The binder covered a short target helix carrying leucines, a valine and arginines, and reached toward a neighbouring loop. The target was a RelE/ParE family toxin from a type II toxin-antitoxin system of Actinomycetes, and the binder was a 72-residue helical minibinder. All structures and effects on binding came from computational prediction, not measurement.

Target sequence: MSAEGGWAEQRREAALVHEQRLREKQAGETARARVLVEDFLVRARAQGVEPEPLLARDYSGGGPYRTGLRGWYVRANRSAAIGEDGEFYVLTVAGGLVARLRGSRPEPSDPPITLGKGGRDGESIDLRDALARVVPES

Starting binder: DLDKEFNKAFDAIMEGDPFANPADYLSHILVFFRYAEKLKRKAKSDPEAKEEYDALKEFIYEELREFFEENQ

Structure prediction before any mutation:
């Protein structure tokens, strides 16, 4: 009789369940964040808070890089924004001279429920609070 | 050196109002032309430098076009 085969199988099965649970949690957080962004866009337009041209930095902090995007910065350090298209952007791009001269457009990302989580800045803020700083809730 | 001069001129163009000090604006454009000559020489044997040279020419053209059209 071998109990070790059973233990290995149990560990593998537990890892799969854990991974699925994490995926479901992340999907729920993203869905909540998207509702906050949708509400933000309605408020920004109703209150006449105009979007501005968005600039990005490279991974070394160099730049600026024109993105061709317009939107609202949601961090004081200008590292993230909501585009006027309703997408969330991390304003970091691959650098280089051609990118500086022609611009570089970041891909949209899923909005997080908390901005700056896990960053070395030690600065994190709930997405709701970040959006409220740009356009107050009524 | 010319790399540092270019970076400084580029930052100034990105932040400045060309009509507030046209002479300074044009002096930055001159730095761009000097840098373009450096890239042109490298482009003879370096495809990456060729792309950089072409991108810089496009940038200079667009800056000058906007400057003259805004001044009408």

Initially, binder helix 1 met target Leu97, Arg100, Leu101 and Arg66, while helix 3 met Leu97, Val98, Leu101 and Arg102. Each design was made from, and compared with, the best so far, called the parent.

The first design combined Phe10Leu and Asp11Asn and, honestly, looked like a large improvement in predicted binding. In helix 1, Leu10 packed against target Arg100 and Leu101 as the phenylalanine had, while Asn11 replaced a salt bridge to Arg100 with a hydrogen bond. Binder Asn7 lost its hydrogen bond to Arg100, but Met14 and Glu15 reached target Pro64, and Glu15 paired with target Arg57. This design could not apportion the credit, and both substitutions were carried forward.

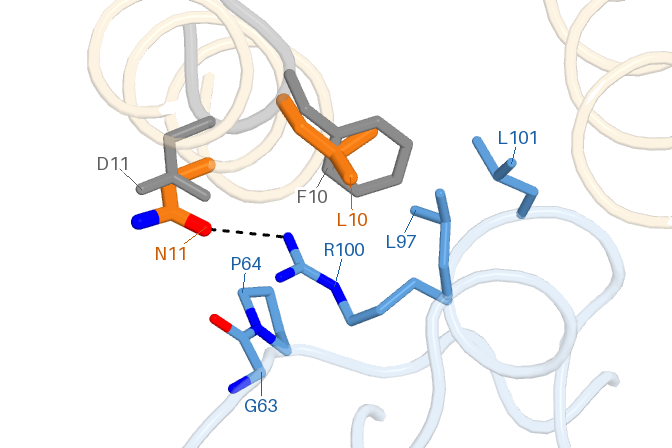
Phe10Leu and Asp11Asn near target Pro64, Arg100 and Leu101, with old side chains gray, new ones orange and target residues blue. The close-ups each come from a single predicted structure, whose polar contacts are dashed; the text counts only contacts that most of the models share.

Variant Met14Ile behaved in the prediction as an improved binder. Methionine had rested on target Pro64 and Arg66; isoleucine kept these and added Leu55, while binder Asn11 also settled against Pro64. A compact, branched hydrocarbon probably fitted this loop surface better than flexible methionine. This became the parent.

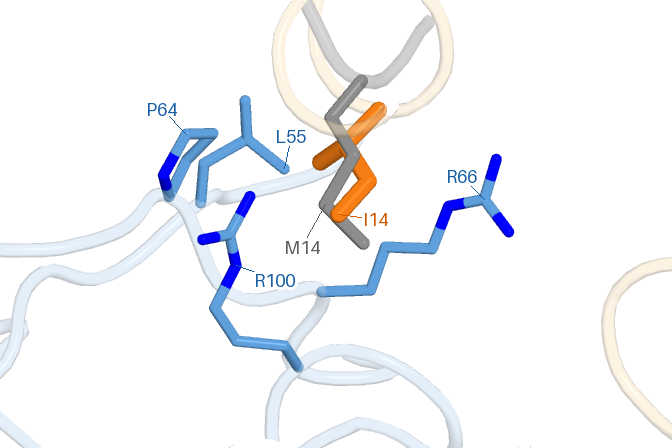
Met14Ile with target Leu55, Pro64 and Arg66.

What Asn11Asp with Glu15Ser produced was essentially unaltered predicted binding. Asp11 formed a salt bridge with target Arg100 but left Pro64. Ser15 lost the salt bridge to target Arg57 and only grazed Leu55 and Pro64, and binder Ile14 slipped off Leu55. Gains and losses may have cancelled, and the parent stayed.

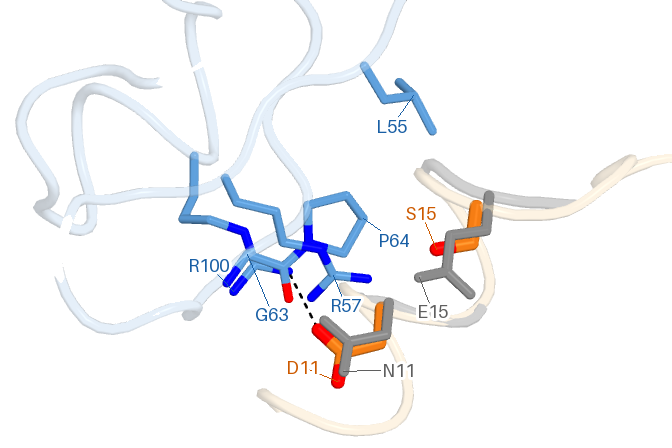
Asn11Asp and Glu15Ser with target Arg57, Pro64 and Arg100.

Carrying Asn7Asp and Tyr35Pro, the binder was severely impaired in predicted binding, with no reliable placement on the target. In the parent, Asn7 had only brushed target Arg100, and Tyr35 in helix 2 had only brushed Leu97. Proline lacks the backbone hydrogen a helix needs, so a disturbed fold was plausible, though neither substitution was tested alone.

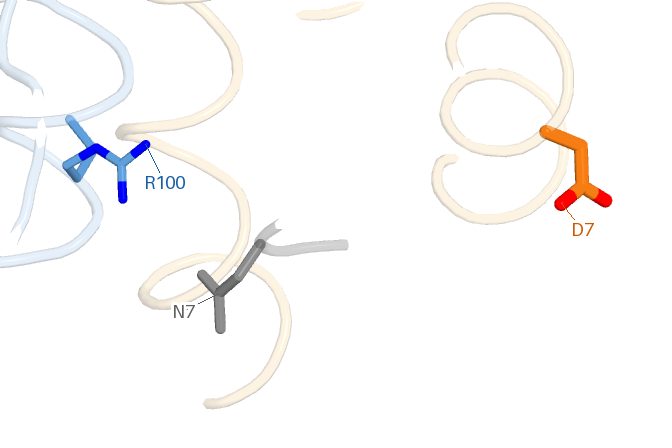
Asn7Asp near target Arg100, overlaid on the parent's pose.

The Asn7Glu mutant looked like a wash in the prediction. Glutamate turned a glancing contact with target Arg100 into a salt bridge, while binder Ile14 lost touch with Arg66. An exposed charge pair may gain little over contact with water. The substitution was not kept.

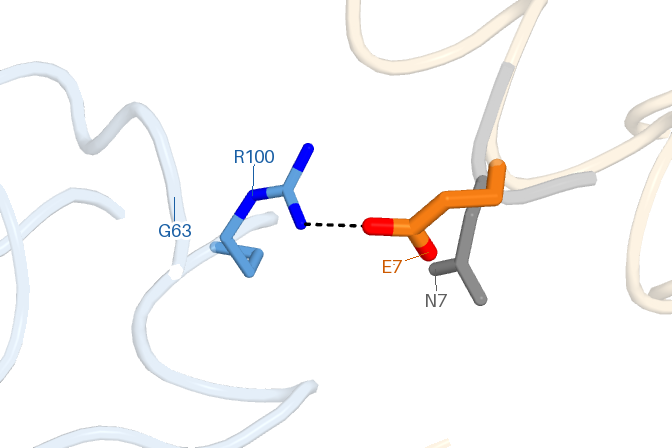
Asn7Glu with target Gly63 and Arg100.

Variant Glu52Gln was predicted to bind about as well as the parent, which remained in place. Both side chains lay against target Leu97 from helix 3, suggesting that the contact used their shared carbon stem and did not need the charge.

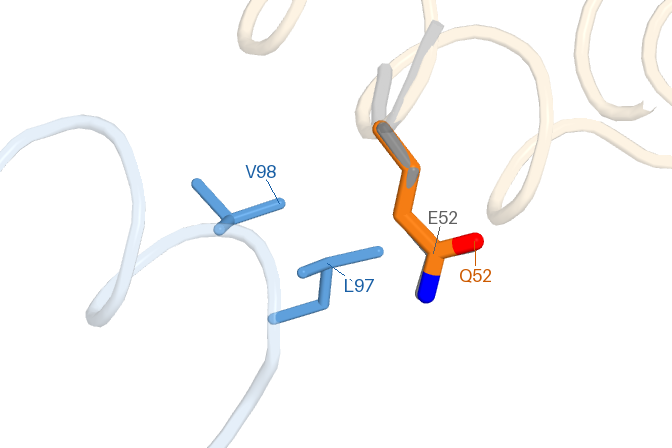
Glu52Gln with target Leu97 and Val98.

Ala20Asp left computed binding essentially unaltered and was set aside. This binder loop position made no consistent target contact with either side chain. Binder Ile14 again lost Arg66 without evident cost.

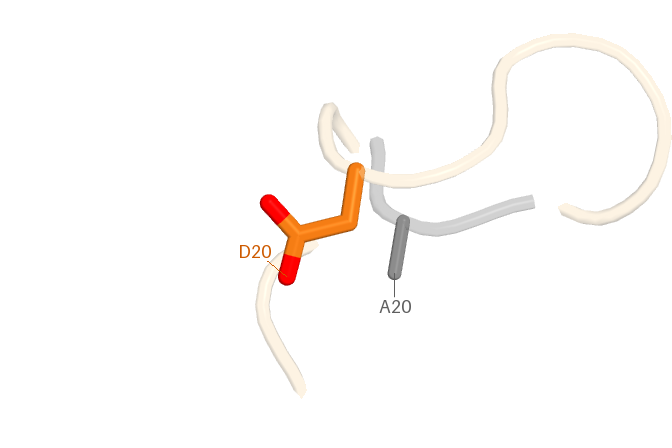
Ala20Asp, with no target residue close enough to be drawn.

With Leu56Lys, predicted binding was far weaker than the parent's, and the complex could not be modelled with confidence. Leu56 in helix 3 had packed against target Leu101. Lysine probably brought a charge into a hydrophobic contact, on a surface already rich in positive arginines.

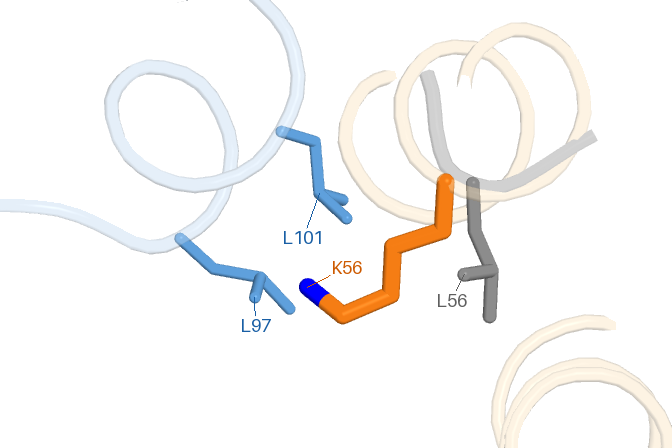
Leu56Lys near target Leu97 and Leu101, overlaid on the parent's pose.

The design pairing Glu52Gln with Glu63Asp looked, computationally, like a wash. Gln52 still lay on target Leu97, and Asp63 in helix 3 preserved the salt bridge that glutamate had made with target Arg66. That pairing apparently tolerated a shorter acid. Neither substitution was retained.

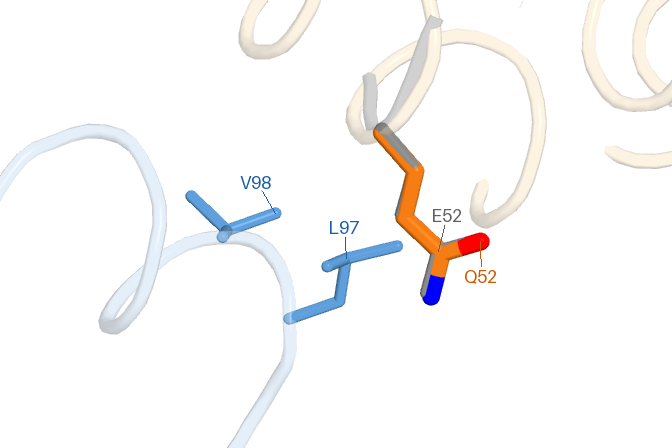
Glu52Gln with target Leu97 and Val98.

Variant Asn11Asp with Ile14Thr behaved as a compromised binder in the model. Asp11 again exchanged Pro64 packing and a hydrogen bond for a salt bridge to target Arg100. Thr14 held Pro64 but lost Leu55 and Arg66. The smaller, more polar threonine was the likelier cause, since Asp11 had appeared earlier without net harm, but it was not isolated.

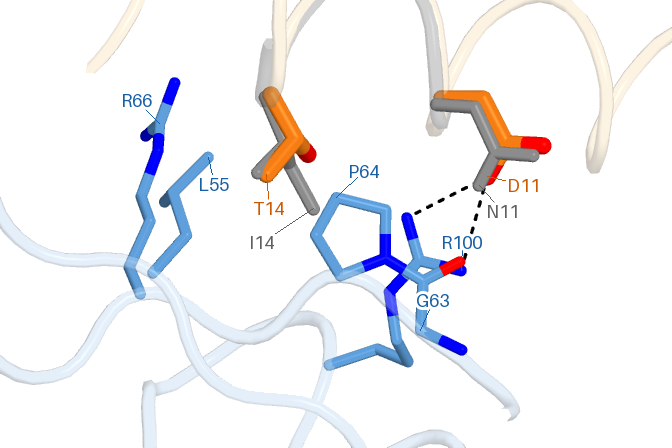
Ile14Thr and Asn11Asp with target Leu55, Pro64, Arg66 and Arg100.

What Leu10Phe produced was much weaker predicted binding. The restored phenylalanine still packed on target Arg100 and Leu101. Binder Asn7 regained its hydrogen bond to Arg100 and Phe59 reached Arg66, but Asn11 left Pro64 and Glu63 lost its salt bridge to Arg66. The bulkier ring may have shifted how the binder sat against the loop. This reversal isolated position 10 and suggested that leucine had supplied much of the first design's gain.

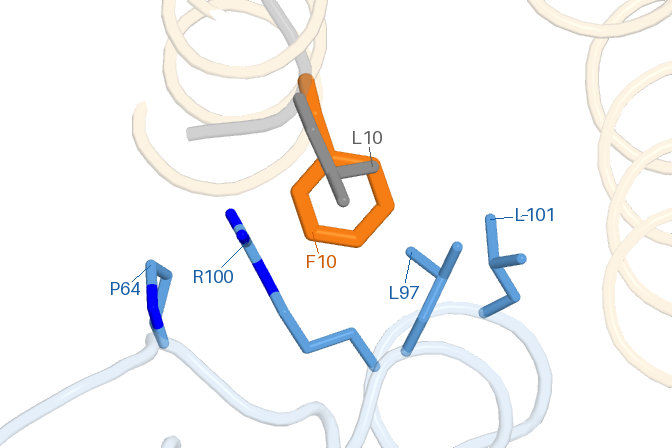
Leu10Phe with target Pro64, Leu97, Arg100 and Leu101.

Carrying Ile14Trp, the binder was strongly impaired in predicted binding relative to the parent. Tryptophan touched target Pro64 and Arg66 but not Leu55, and binder Asn11 came away from Pro64. The large, flat ring probably could not settle where isoleucine had fitted.

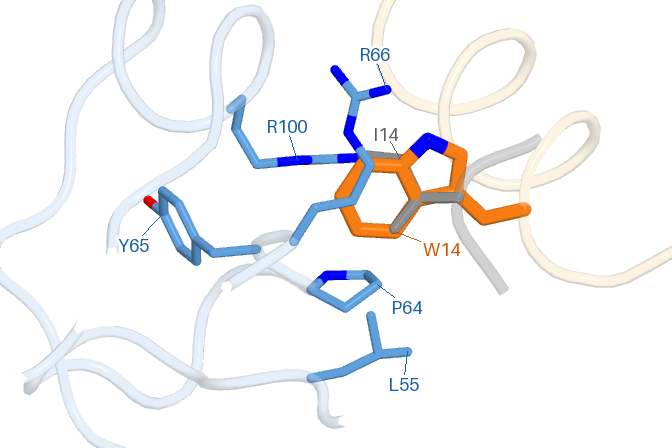
Ile14Trp with target Leu55, Pro64 and Arg66.

Honestly, the Asn11Ala mutant looked like a wash in predicted binding, and it was not adopted. Alanine gave up the Pro64 packing and the hydrogen bond to Arg100, only skimming those target residues and Gly63. Binder Asn7 hydrogen-bonded to Arg100 instead, which may have compensated.

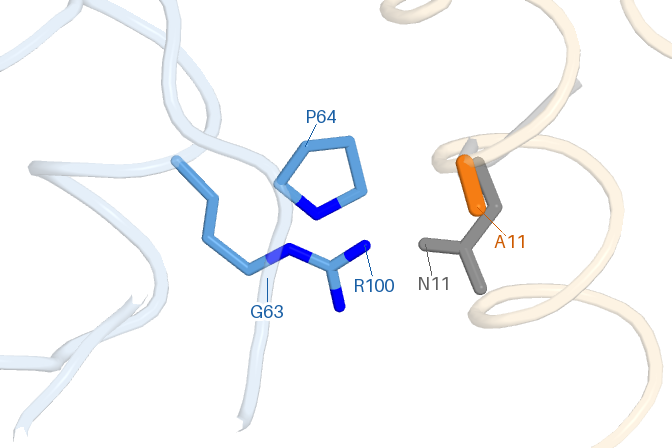
Asn11Ala with target Gly63, Pro64 and Arg100.

Variant Asn11Leu behaved as a weaker binder in the prediction. Leucine kept the packing on target Pro64 but could not hydrogen-bond to Arg100, and this time Asn7 did not take over. Leaving the arginine without that polar partner, beside a larger greasy group, may have been the cost.

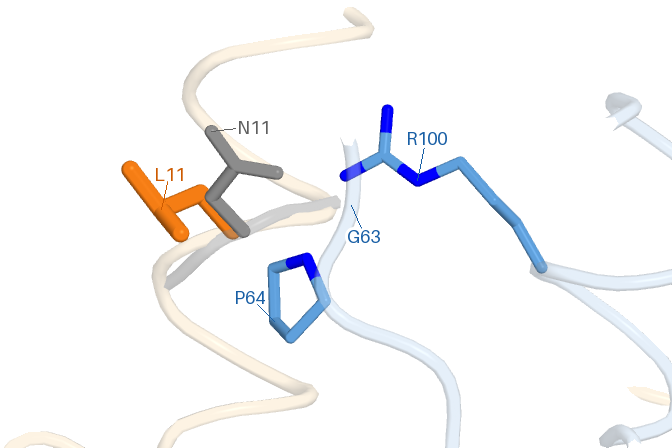
Asn11Leu with target Gly63, Pro64 and Arg100.

Together, Asn11Val and Glu58Gln produced little change in predicted binding, so the parent stood. Valine packed on target Pro64 and lost the hydrogen bond to Arg100, which binder Asn7 again supplied. In helix 3, Gln58 lost the salt bridge to target Arg102 and made no lasting contact. Binder Glu51 still paired with that arginine, perhaps making Glu58 dispensable.

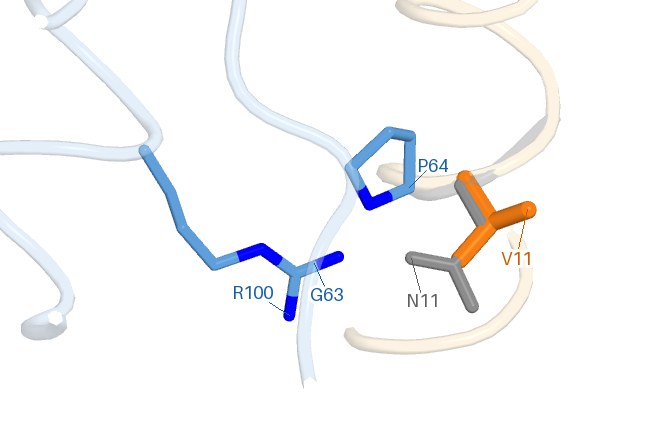
Asn11Val with target Gly63, Pro64 and Arg100.

Carrying Glu15Gln, the binder was about unchanged in predicted binding and did not replace the parent. Glutamine stayed against target Pro64 but lost the salt bridge to Arg57, suggesting that this charge pair contributed little.

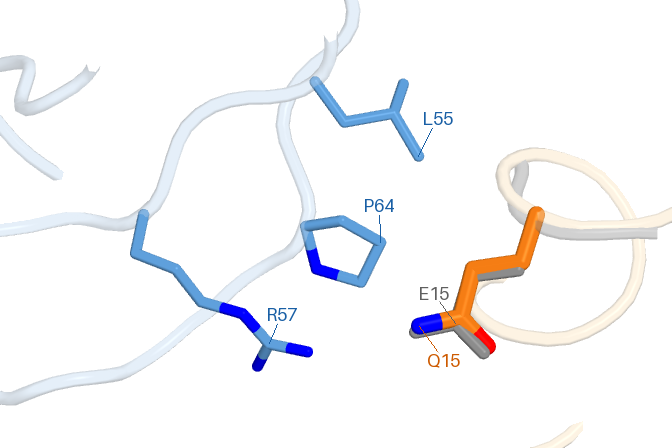
Glu15Gln with target Leu55, Arg57 and Pro64.

The best design overall carried Phe10Leu, Asp11Asn and Met14Ile. It was predicted to bind far better than the start, with a confidently modelled interface.

Final binder: DLDKEFNKALNAIIEGDPFANPADYLSHILVFFRYAEKLKRKAKSDPEAKEEYDALKEFIYEELREFFEENQ

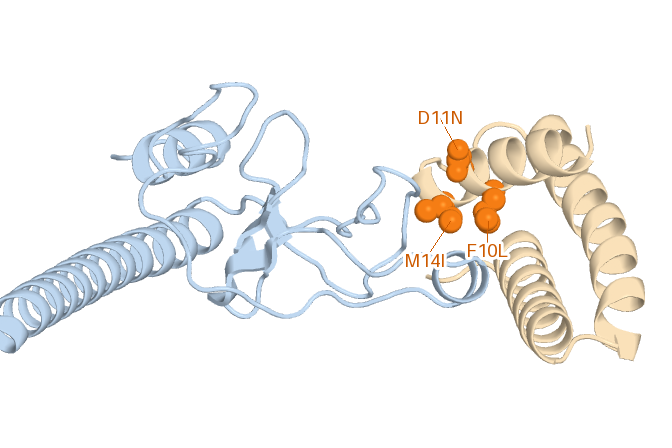
The final complex, with the target pale blue, the binder pale orange and side chains that differ from the start as orange spheres.

The predictions favored well-fitted aliphatic side chains at the heart of this interface: binder Leu10 against target Arg100 and Leu101, Ile14 against Leu55, Pro64 and Arg66, and Leu56 against Leu101. Binder Phe6, Ala55 and Phe59 completed the packing on the target helix but were never varied. Position 11 accepted asparagine or a small residue, apparently provided that Arg100 kept a polar partner at binder position 7 or 11.

Acidic binder residues at 15, 51, 58 and 63 complemented the target's arginines, yet designs that added a salt bridge from position 7, or removed one from 15 or 58, showed little predicted change. The predictions disfavored aromatic bulk at 10 and 14, leucine at 11 and lysine at 56. Less certainly, because they came with other substitutions, they also argued against threonine at 14 and proline within helix 2.